# Designing a nanobody against a Marinimicrobia cupin protein

The target is the (S)-ureidoglycine aminohydrolase cupin domain-containing protein from a Marinimicrobia bacterium, possibly one domain of it.

Target sequence: MELTTLNMYSWPIWSCEVSEFPWTYSDKETCFILEGKVIVTTDHEEVTIGPGDFIVFPKGLSCRWRVLKPIRKHYSFE

Starting nanobody, numbered sequentially along the chain: DVQLVESGGGLVQPGGSLRLSCAYSGSSFRLLYVDWYRQAPGKERELVAGIVRLGANAADSTNYADSVKGRFTISRDSAKNTVYLQMNSLKPEDTAVYYCNALVFRGNQLYLYWGQGTQVTVSS

Structure prediction before any mutation:
């Protein structure tokens, strides 16, 4: 068994103001939310995202982002 | 500490089936996603299938490499702390060591774990 430690705080930060937009993930994205509030709606569910959340968006996911409070997050793509 | 243990590999004839298991154990951790990879001799390790939940109580979201779509199914039994890879209609090109790969959050730190691998051999 092999173990790698990842430092999510060294990942780049993305920020977004209040807005609404569609998005399709061409690659899996792992996110750690620092600030904000977002509702992500998919064909099957609606997920509310806020500070302290980890979210992994699978490759191929189509969704709609509704940014209710300006968001800041660390992120990493595969 | 978190442990990942693959099992279920073996020798099977073309057209046969195998079910691989990735059992995870440990305390005070959150499993973020699980992927299956495979590596054939002399080739690069490649993603086979992955499973993730977007939100609490959400259904699992799955994805597959094109080469295995319709033949392989990834699933999760959270009560048994196990992720499965059901492999049907096996072909000689599926011969490889299969690895369980997991992203885990524990103690305010992210860890990427690789299991030791389980051999799958598809041969006449």
């Amino acid at each position: 068994m092999e173990l790698t430690t990842l430092n999510m705080y060294s990942w780049p930060i993305w920020s977004c103001e209040v807005s609404e937009f569609p998005w399709t993930y061409s690659d899996k994205e792992t996110c750690f939310i620092l600030e904000g509030k977002v509702i992500v709606t998919t064909d099957h569910e609606e997920v509310t995202i806020g500070p302290g959340d980890f979210i992994v968006f699978p490759k191929g996911l189509s969704c709609r982002w509704r940014v209710l409070k300006p968001i800041r997050k660390h992120y990493s793509f595969e | 500490d978190v442990q990942l243990v693959e099992s279920g590999g073996g020798l099977v004839q073309p057209g046969g089936s195998l079910r691989l298991s990735c059992a995870y154990s440990g305390s005070s951790f959150r499993l973020l996603y699980v992927d299956w990879y495979r590596q054939a001799p002399g080739k690069e390790r490649e993603l086979v299938a992955g499973i993730v939940r977007l939100g609490a109580n959400a259904a699992d979201s799955t994805n597959y490499a094109d080469s295995v779509k319709g033949r392989f199914t990834i699933s999760r039994d959270s009560a048994k702390n196990t992720v499965y890879l059901q492999m049907n209609s096996l072909k000689p090109e599926d011969t490889a060591v299969y690895y369980c790969n997991a992203l885990v959050f524990r103690g305010n730190q992210l860890y990427l774990y690789w299991g030791q691998g389980t051999q799958v051999t598809v041969s006449s």

Every structure and binding outcome here is a computational prediction, not a measurement.

## 1. Leu32Val and Tyr113Phe

The binder's Leu32, in CDR1, rests on target Phe54, while Tyr113, in CDR3, lies against target Met1 and Leu3. What follows from shortening the first and removing the second's hydroxyl?

The mutant is predicted to be deleterious, so the starting design remains the incumbent. Both positions keep their partners, and Val32 adds target Val56. However, binder Tyr33 loses target Lys28, and binder Gln109 loses target Thr5 and Leu6. Neither replacement can be blamed alone.

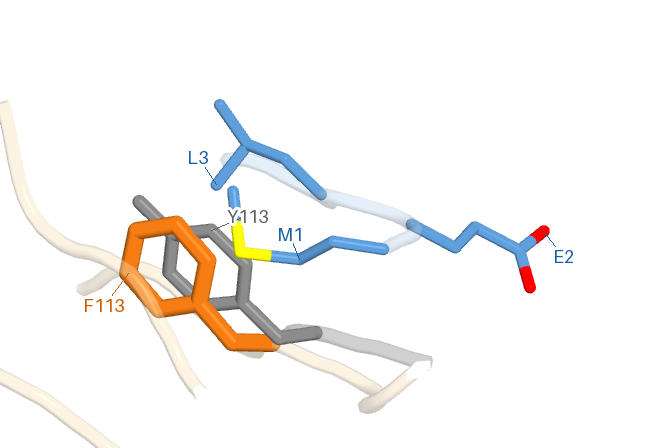
Tyr113Phe beside target Met1, Glu2 and Leu3, with the old side chain gray, the new one orange and target residues blue. Here and below, any dashes link polar atoms that lie close in one sampled model; the text goes by what most predictions agree on, which may be fewer bonds.

## 2. Asn108Ser

Asn108 in CDR3 only grazes target Met8. Does a smaller polar residue matter here?

The prediction is neutral, and the incumbent stays. Serine is equally peripheral. Binder Gln109 loses its packing against target Thr5 and its hydrogen bond to the target's Leu6 backbone, which suggests that these interactions contribute little.

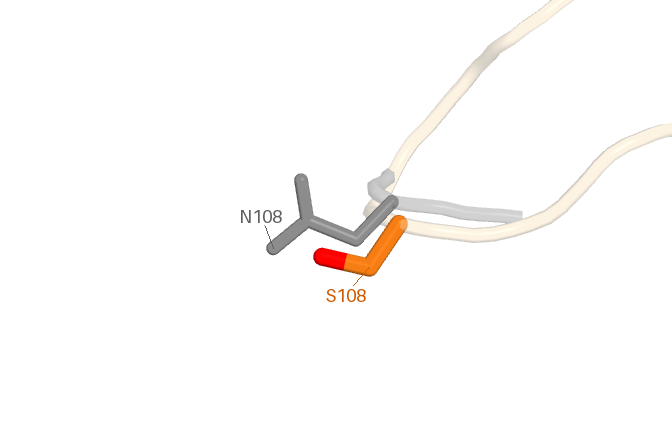
Asn108Ser, with no target residue near enough to draw.

## 3. Arg106Gln and Tyr111Asp

In CDR3, Arg106 has no lasting target contact, whereas Tyr111 covers target Leu3 and Thr5. How does the loop fare with glutamine and aspartate in their places?

Together they are predicted to be neutral, and neither is kept. Asp111 still meets target Leu3 and now hydrogen-bonds to Thr5, while binder Gln109 loses its hydrogen bond. A polar contact with the threonine may compensate for the missing ring.

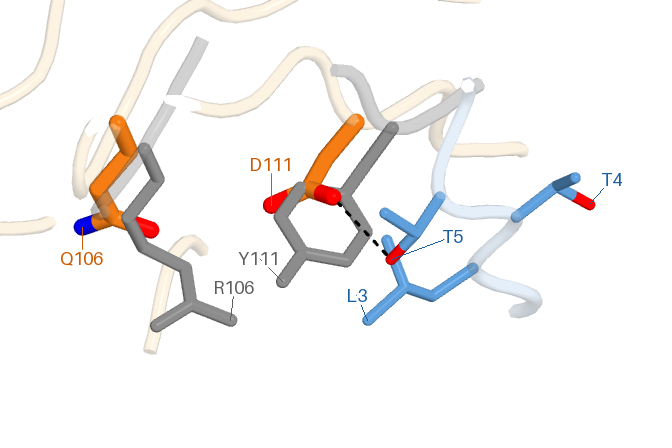
Tyr111Asp and Arg106Gln, with target Leu3, Thr4 and Thr5.

## 4. Leu32Pro and Phe105Val

Leu32 in CDR1 and Phe105 in CDR3 both press against target Phe54. What happens when they become proline and valine?

The pair is predicted to be strongly deleterious and is discarded. The binder cannot be placed reliably on the target, so there are no new contacts to interpret. Proline may distort CDR1, and valine may be too short to cover the target's ring, but their effects cannot be separated.

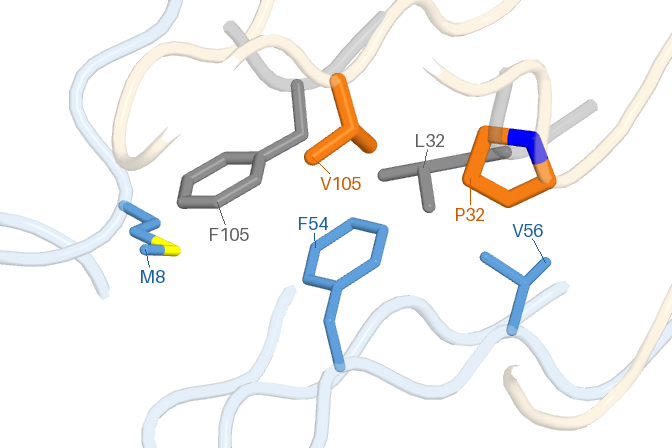
Leu32Pro and Phe105Val near target Met8, Phe54 and Val56.

## 5. Phe105Leu

Binder Phe105 meets another aromatic residue, target Phe54. What does leucine do in its place?

This replacement is predicted to be strongly beneficial, and the mutant becomes the incumbent. Leu105 keeps the contact with target Phe54, and binder Leu112 now packs against target Leu6. A smaller, more flexible hydrophobic side chain plausibly fits the target's ring better and lets the rest of CDR3 settle.

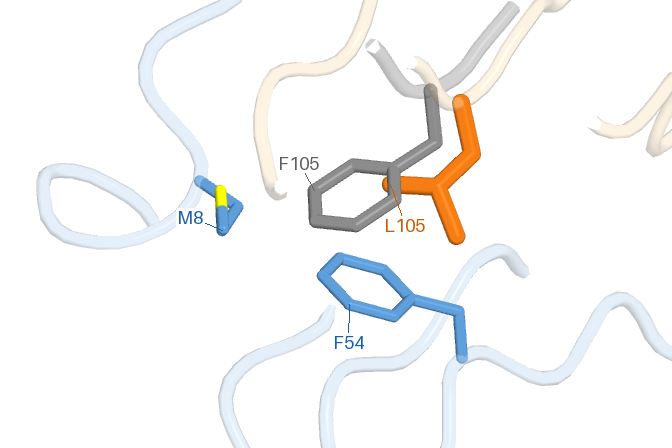
Phe105Leu beside target Met8 and Phe54.

## 6. Tyr111His

Tyr111 in CDR3 lies across target Leu3 and Thr5. How does a smaller, more polar ring compare?

Histidine is predicted to be neutral, so tyrosine stays. His111 retains both partners and adds a hydrogen bond to target Thr5, while binder Gln109 loses its bond to the target's Leu6 backbone. As with aspartate, bonding to the threonine brings no evident net gain.

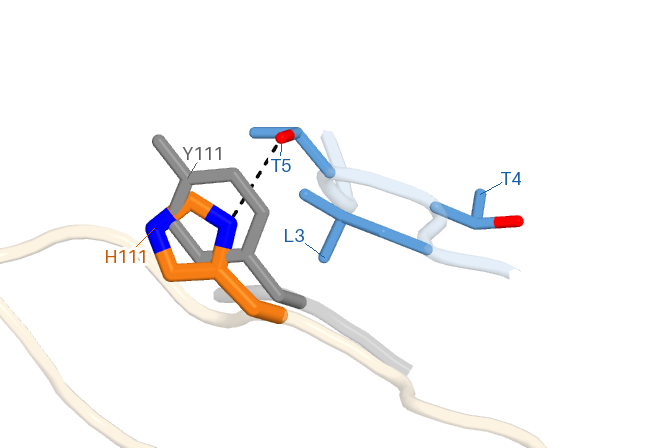
Tyr111His against target Leu3, Thr4 and Thr5.

## 7. Val52Leu and Leu103Phe

Val52 in CDR2 sits on target Val56 and Pro58, and Leu103 in CDR3 touches target Thr30. What comes of enlarging both?

A strongly deleterious effect is predicted, and the incumbent stands. Leu52 keeps valine's partners, Phe103 reaches target Leu6 as well as Thr30, and binder Trp114 gains packing against target Glu2. These added contacts do not explain the decline, although crowding by a larger side chain is possible.

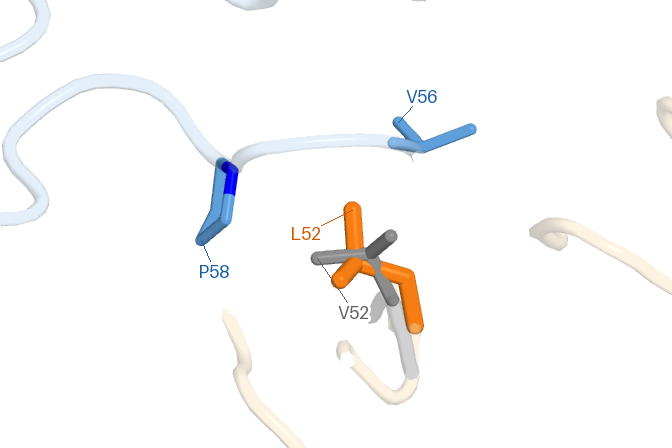
Val52Leu with target Val56 and Pro58.

## 8. Leu54Val

Leu54 in CDR2 leans on target Val47 and Phe57. What is the effect of trimming it to valine?

The predicted effect is neutral, and leucine is retained. Val54 holds on to target Phe57 and trades Val47 for Pro58. This hydrophobic patch seems to offer a small aliphatic residue alternative resting places of similar value.

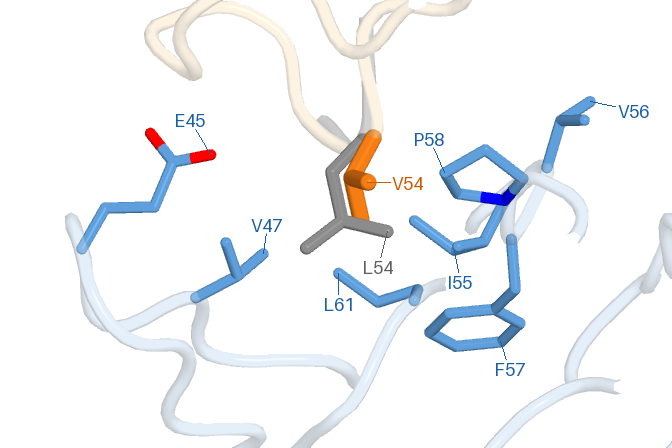
Leu54Val amid target residues including Glu45, Val47, Phe57 and Pro58.

## 9. Leu54Phe and Leu110Val

Binder Leu54 contacts target Val47 and Phe57. Leu110 in CDR3 pairs its backbone with target Leu6 and nestles among target Leu6, Trp11 and Phe54. What if the first grows and the second shrinks?

The combination is predicted to be deleterious and is dropped. Phe54 of the binder spreads over target Val47, Ile55, Pro58 and Leu61, leaving Phe57. Val110 keeps its contacts, but neighboring Gln109 detaches, and binder Leu32 loses target Val56. Either the bulkier ring or the shorter, beta-branched valine could be shifting the loops.

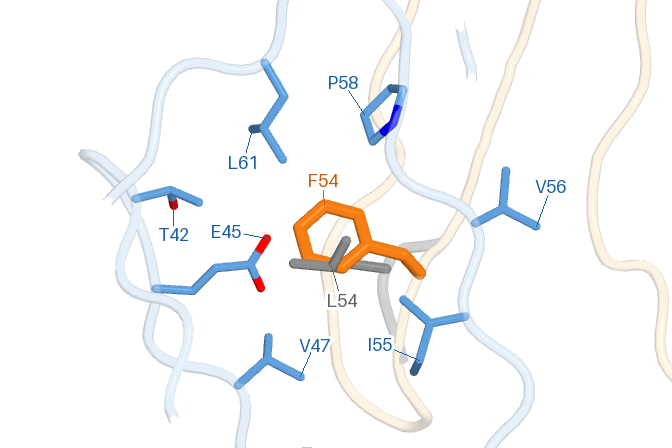
Leu54Phe among target residues including Val47, Ile55, Pro58 and Leu61.

## 10. Leu32Glu and Ala58Lys

In the incumbent, Leu32 of CDR1 rests on target Val56, and Ala58 of CDR2 just brushes target Glu45. How do charged residues fare at these positions?

They are predicted to be strongly deleterious together, and the incumbent is unchanged. No dependable bound arrangement emerges. Burying glutamate against a hydrophobic surface is a plausible cause, since it sheds water without gaining a partner, but the lysine may contribute too.

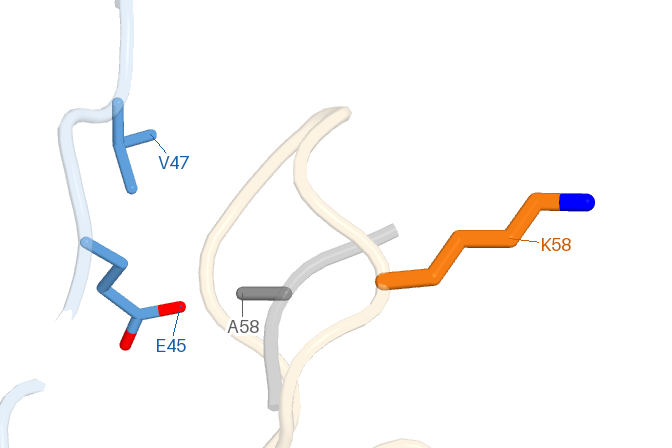
Ala58Lys near target Glu45 and Val47.

## 11. Leu112Arg

Leu112 in CDR3 hydrogen-bonds backbone to backbone with target Thr4, and its side chain touches target Leu6. What does a long, positive side chain change?

Arginine is predicted to be neutral and is not adopted. It preserves the backbone pairing and forms a salt bridge with target Glu78, but gives up Leu6. The backbone of binder Gly55 also gains a hydrogen bond to target Glu45. The polar gains may simply offset the lost packing.

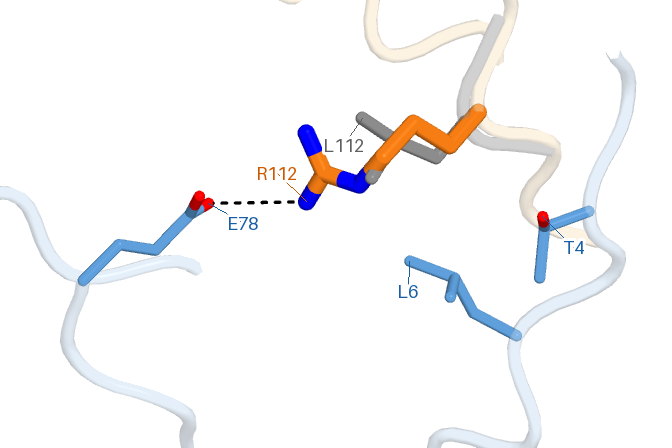
Leu112Arg with target Thr4, Leu6 and Glu78.

## 12. Val52Leu

Binder Val52 still sits on target Val56 and Pro58. What does leucine do here when Leu103 is left alone?

On its own it is predicted to be beneficial, and it joins Leu105 in the incumbent. Its partners are unchanged, so the longer side chain perhaps fills the same space more snugly. The decline of mutant 7 now points to Leu103Phe, either alone or in combination with Leu52.

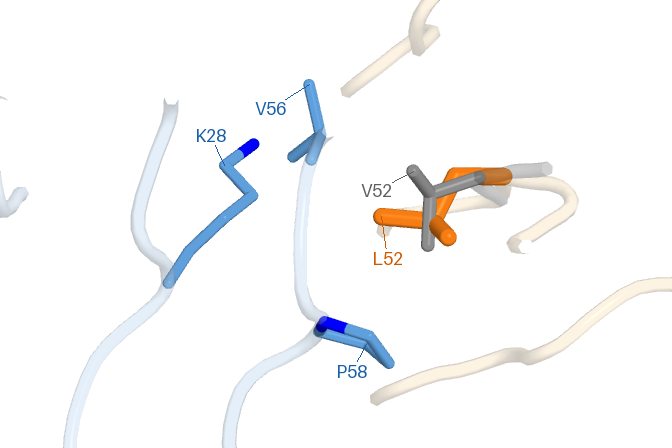
Val52Leu beside target Lys28, Val56 and Pro58.

## 13. Leu112Lys and Tyr113Val

Binder Leu112 pairs with the backbone of target Thr4 and touches Leu6, while binder Tyr113 covers target Met1 and Leu3. How do lysine and valine compare?

This mutant is predicted to be beneficial, and both replacements are carried forward. Lys112 forms a salt bridge with target Glu78 while keeping Thr4 and, unlike arginine, Leu6. Val113 retains tyrosine's partners. Binder Gln3, Tyr33 and Leu52 gain packing against target Met1, Glu78 and Lys28, respectively. Combining charge pairing with hydrophobic contact may explain the gain, though valine could equally be responsible.

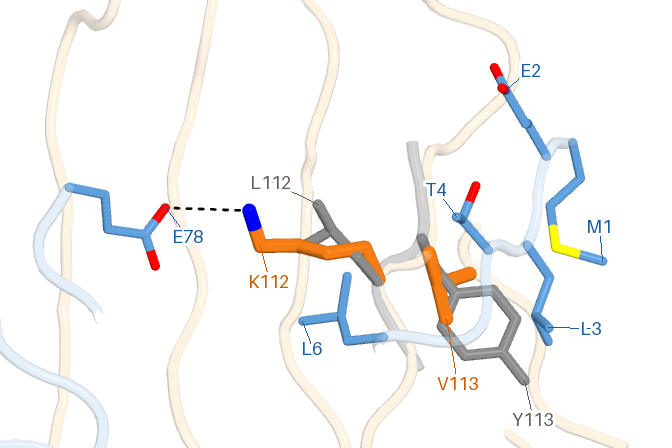
Leu112Lys and Tyr113Val with target Met1 through Thr4, Leu6 and Glu78.

## 14. Arg53Lys

Arg53 in CDR2 makes no persistent contact with the target. Does exchanging one positive residue for another register?

The exchange is predicted to be neutral, leaving arginine in place. Lysine finds no regular partner either, so with the charge conserved, the target probably sees little difference.

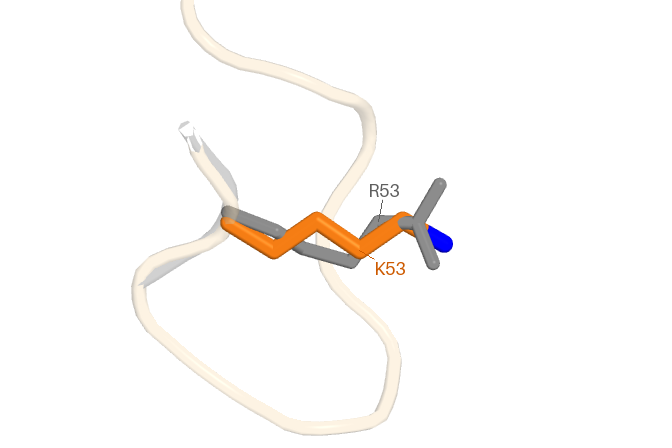
Arg53Lys, with no target residue within drawing range.

## 15. Arg30Val and Gln109Met

Arg30 in CDR1 hydrogen-bonds to the backbone of target Phe54. Gln109 in CDR3 does likewise with target Leu6 and also touches Thr5. What if both become nonpolar?

The predicted result is deleterious, and neither replacement is kept. Val30 has no stable contact, Met109 only skims target Thr5 and Leu6, and binder Tyr33 loses packing against target Glu78. Because neutral mutants also lost the Gln109 bond, removing Arg30 is the likelier cause, although no mutant isolates it.

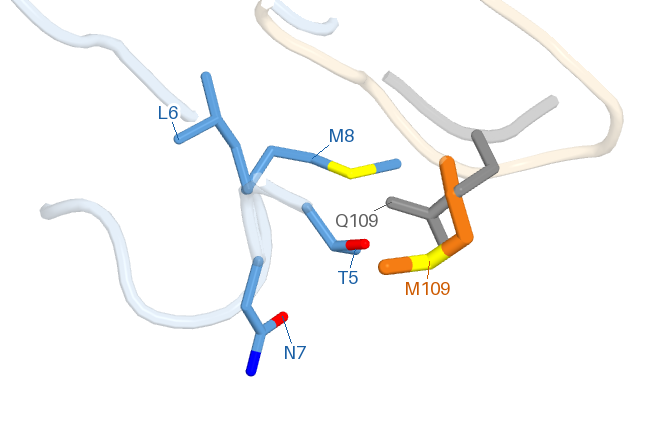
Gln109Met alongside target Thr5, Leu6, Asn7 and Met8.

## 16. Leu105Tyr

Leu105 in CDR3 lies against target Phe54. How does tyrosine fare there?

It is predicted to be strongly deleterious, so leucine remains. Tyr105 still meets target Phe54, but binder Leu32 moves from target Val56 to Phe54, and binder Leu52 and Ser61 lose target Lys28 and Pro58, respectively. Both phenylalanine and tyrosine trail leucine by a wide margin, suggesting that aromatic bulk here disturbs the surrounding fit.

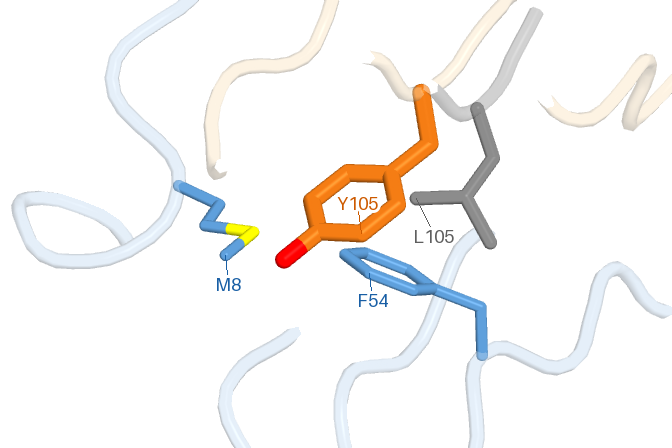
Leu105Tyr next to target Met8 and Phe54.

## 17. Arg30Leu and Leu110Ile

Binder Arg30 bonds to the backbone of target Phe54. Binder Leu110 pairs with the target's Leu6 backbone and sits among its Leu6, Trp11 and Phe54. What follows from placing leucine at the first position and isoleucine at the second?

The prediction is strongly deleterious, and the incumbent holds. The complex cannot be modelled with confidence. Leucine cannot make arginine's side-chain hydrogen bond, and isoleucine branches closer to the backbone than leucine does. Either could matter, as mutants 15 and 9 also suggest.

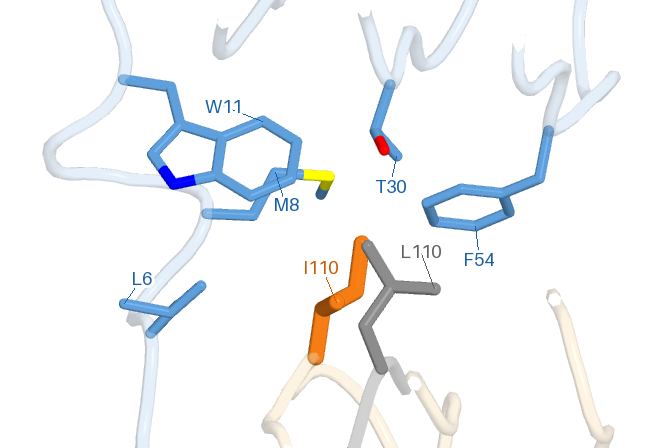
Leu110Ile with target Leu6, Met8, Trp11, Thr30 and Phe54.

## 18. Tyr111Phe

Binder Tyr111 rests on target Leu3 and Thr5. Does its hydroxyl count for anything?

Removing it is predicted to be neutral, and the incumbent is retained. Phe111 touches the same residues. Taken with aspartate and histidine, this suggests a position that tolerates quite different chemistries.

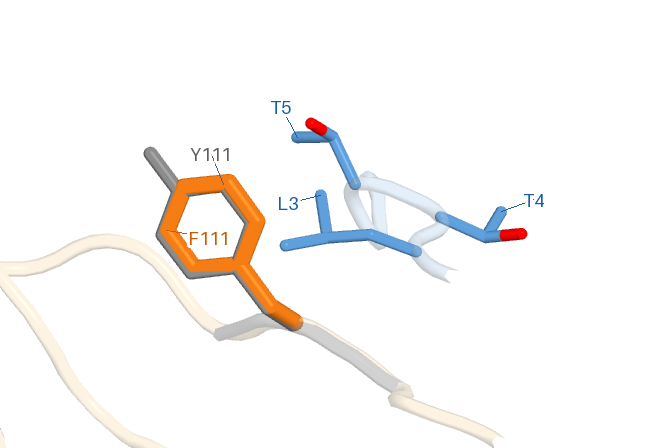
Tyr111Phe over target Leu3, Thr4 and Thr5.

## 19. Asn108Pro and Lys112Gly

In CDR3, Asn108 lightly brushes target Met8 and Phe54. Lys112 pairs with the target's Thr4 backbone, touches its Leu6 and bridges to its Glu78. What do proline and glycine do here?

The mutant is predicted to be strongly deleterious and is set aside. Pro108 remains marginal, while Gly112 keeps only the backbone pairing. Losing lysine's packing and salt bridge is a likely cost, although proline's rigidity or glycine's flexibility could also upset the loop.

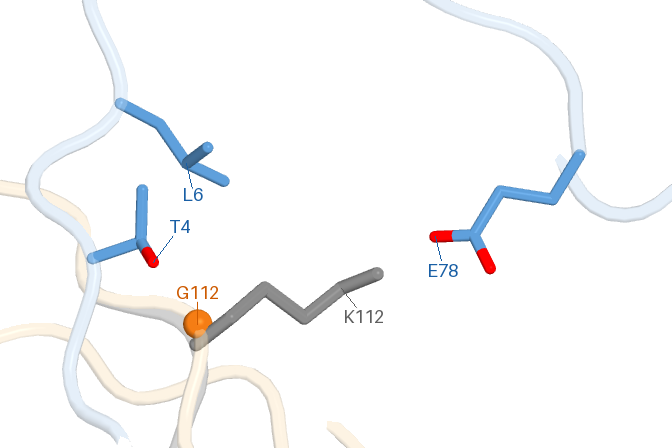
Lys112Gly with target Thr4, Leu6 and Glu78.

## What the target wants from a binder

The best design carries Val52Leu, Phe105Leu, Leu112Lys and Tyr113Val. It is predicted to be far better than the start, and its interface is modelled with confidence.

Final sequence: DVQLVESGGGLVQPGGSLRLSCAYSGSSFRLLYVDWYRQAPGKERELVAGILRLGANAADSTNYADSVKGRFTISRDSAKNTVYLQMNSLKPEDTAVYYCNALVLRGNQLYKVWGQGTQVTVSS

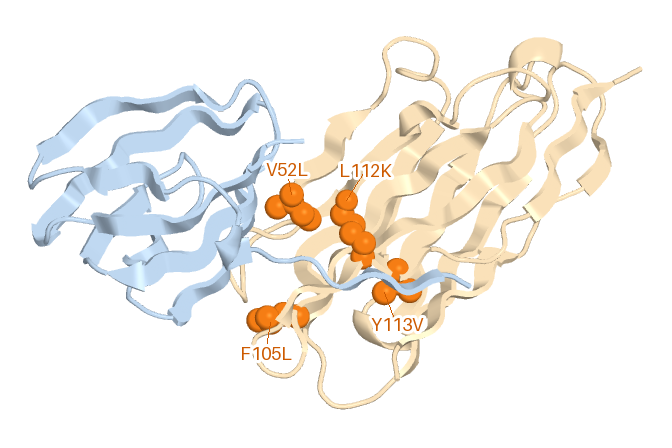
The final complex, with the target pale blue, the binder pale orange and side chains that differ from the start as orange spheres.

The predictions favor a binder that runs alongside the target's N-terminal strand, pairing the backbones of binder residues 110, 112 and 114 with target Leu6, Thr4 and Glu2. Beside this, they favor leucines over the target's hydrophobic face: binder positions 105 and 110 on target Phe54, 32 and 52 on target Val56, and 54 on target Val47 and Phe57. The evidence is clearest at 105 and 52, where leucine was introduced alone, and valine serves about as well at 54.

Among polar contacts, the favored design keeps binder Arg30 on the target's Phe54 backbone, binder Asp35 against target Lys28, and binder Tyr33 and Lys112 against target Glu78. Lysine's predicted benefit comes only in company with Val113, and arginine's salt bridge brings no net gain. Binder positions 53, 106 and 111 appear tolerant, as does 108 toward serine.

The predictions argue most directly against aromatic residues at binder position 105. Less certainly, because the replacements came in pairs, they disfavor phenylalanine at 103, proline or a negative charge at 32, beta-branching at 110, a nonpolar residue at 30 and glycine at 112.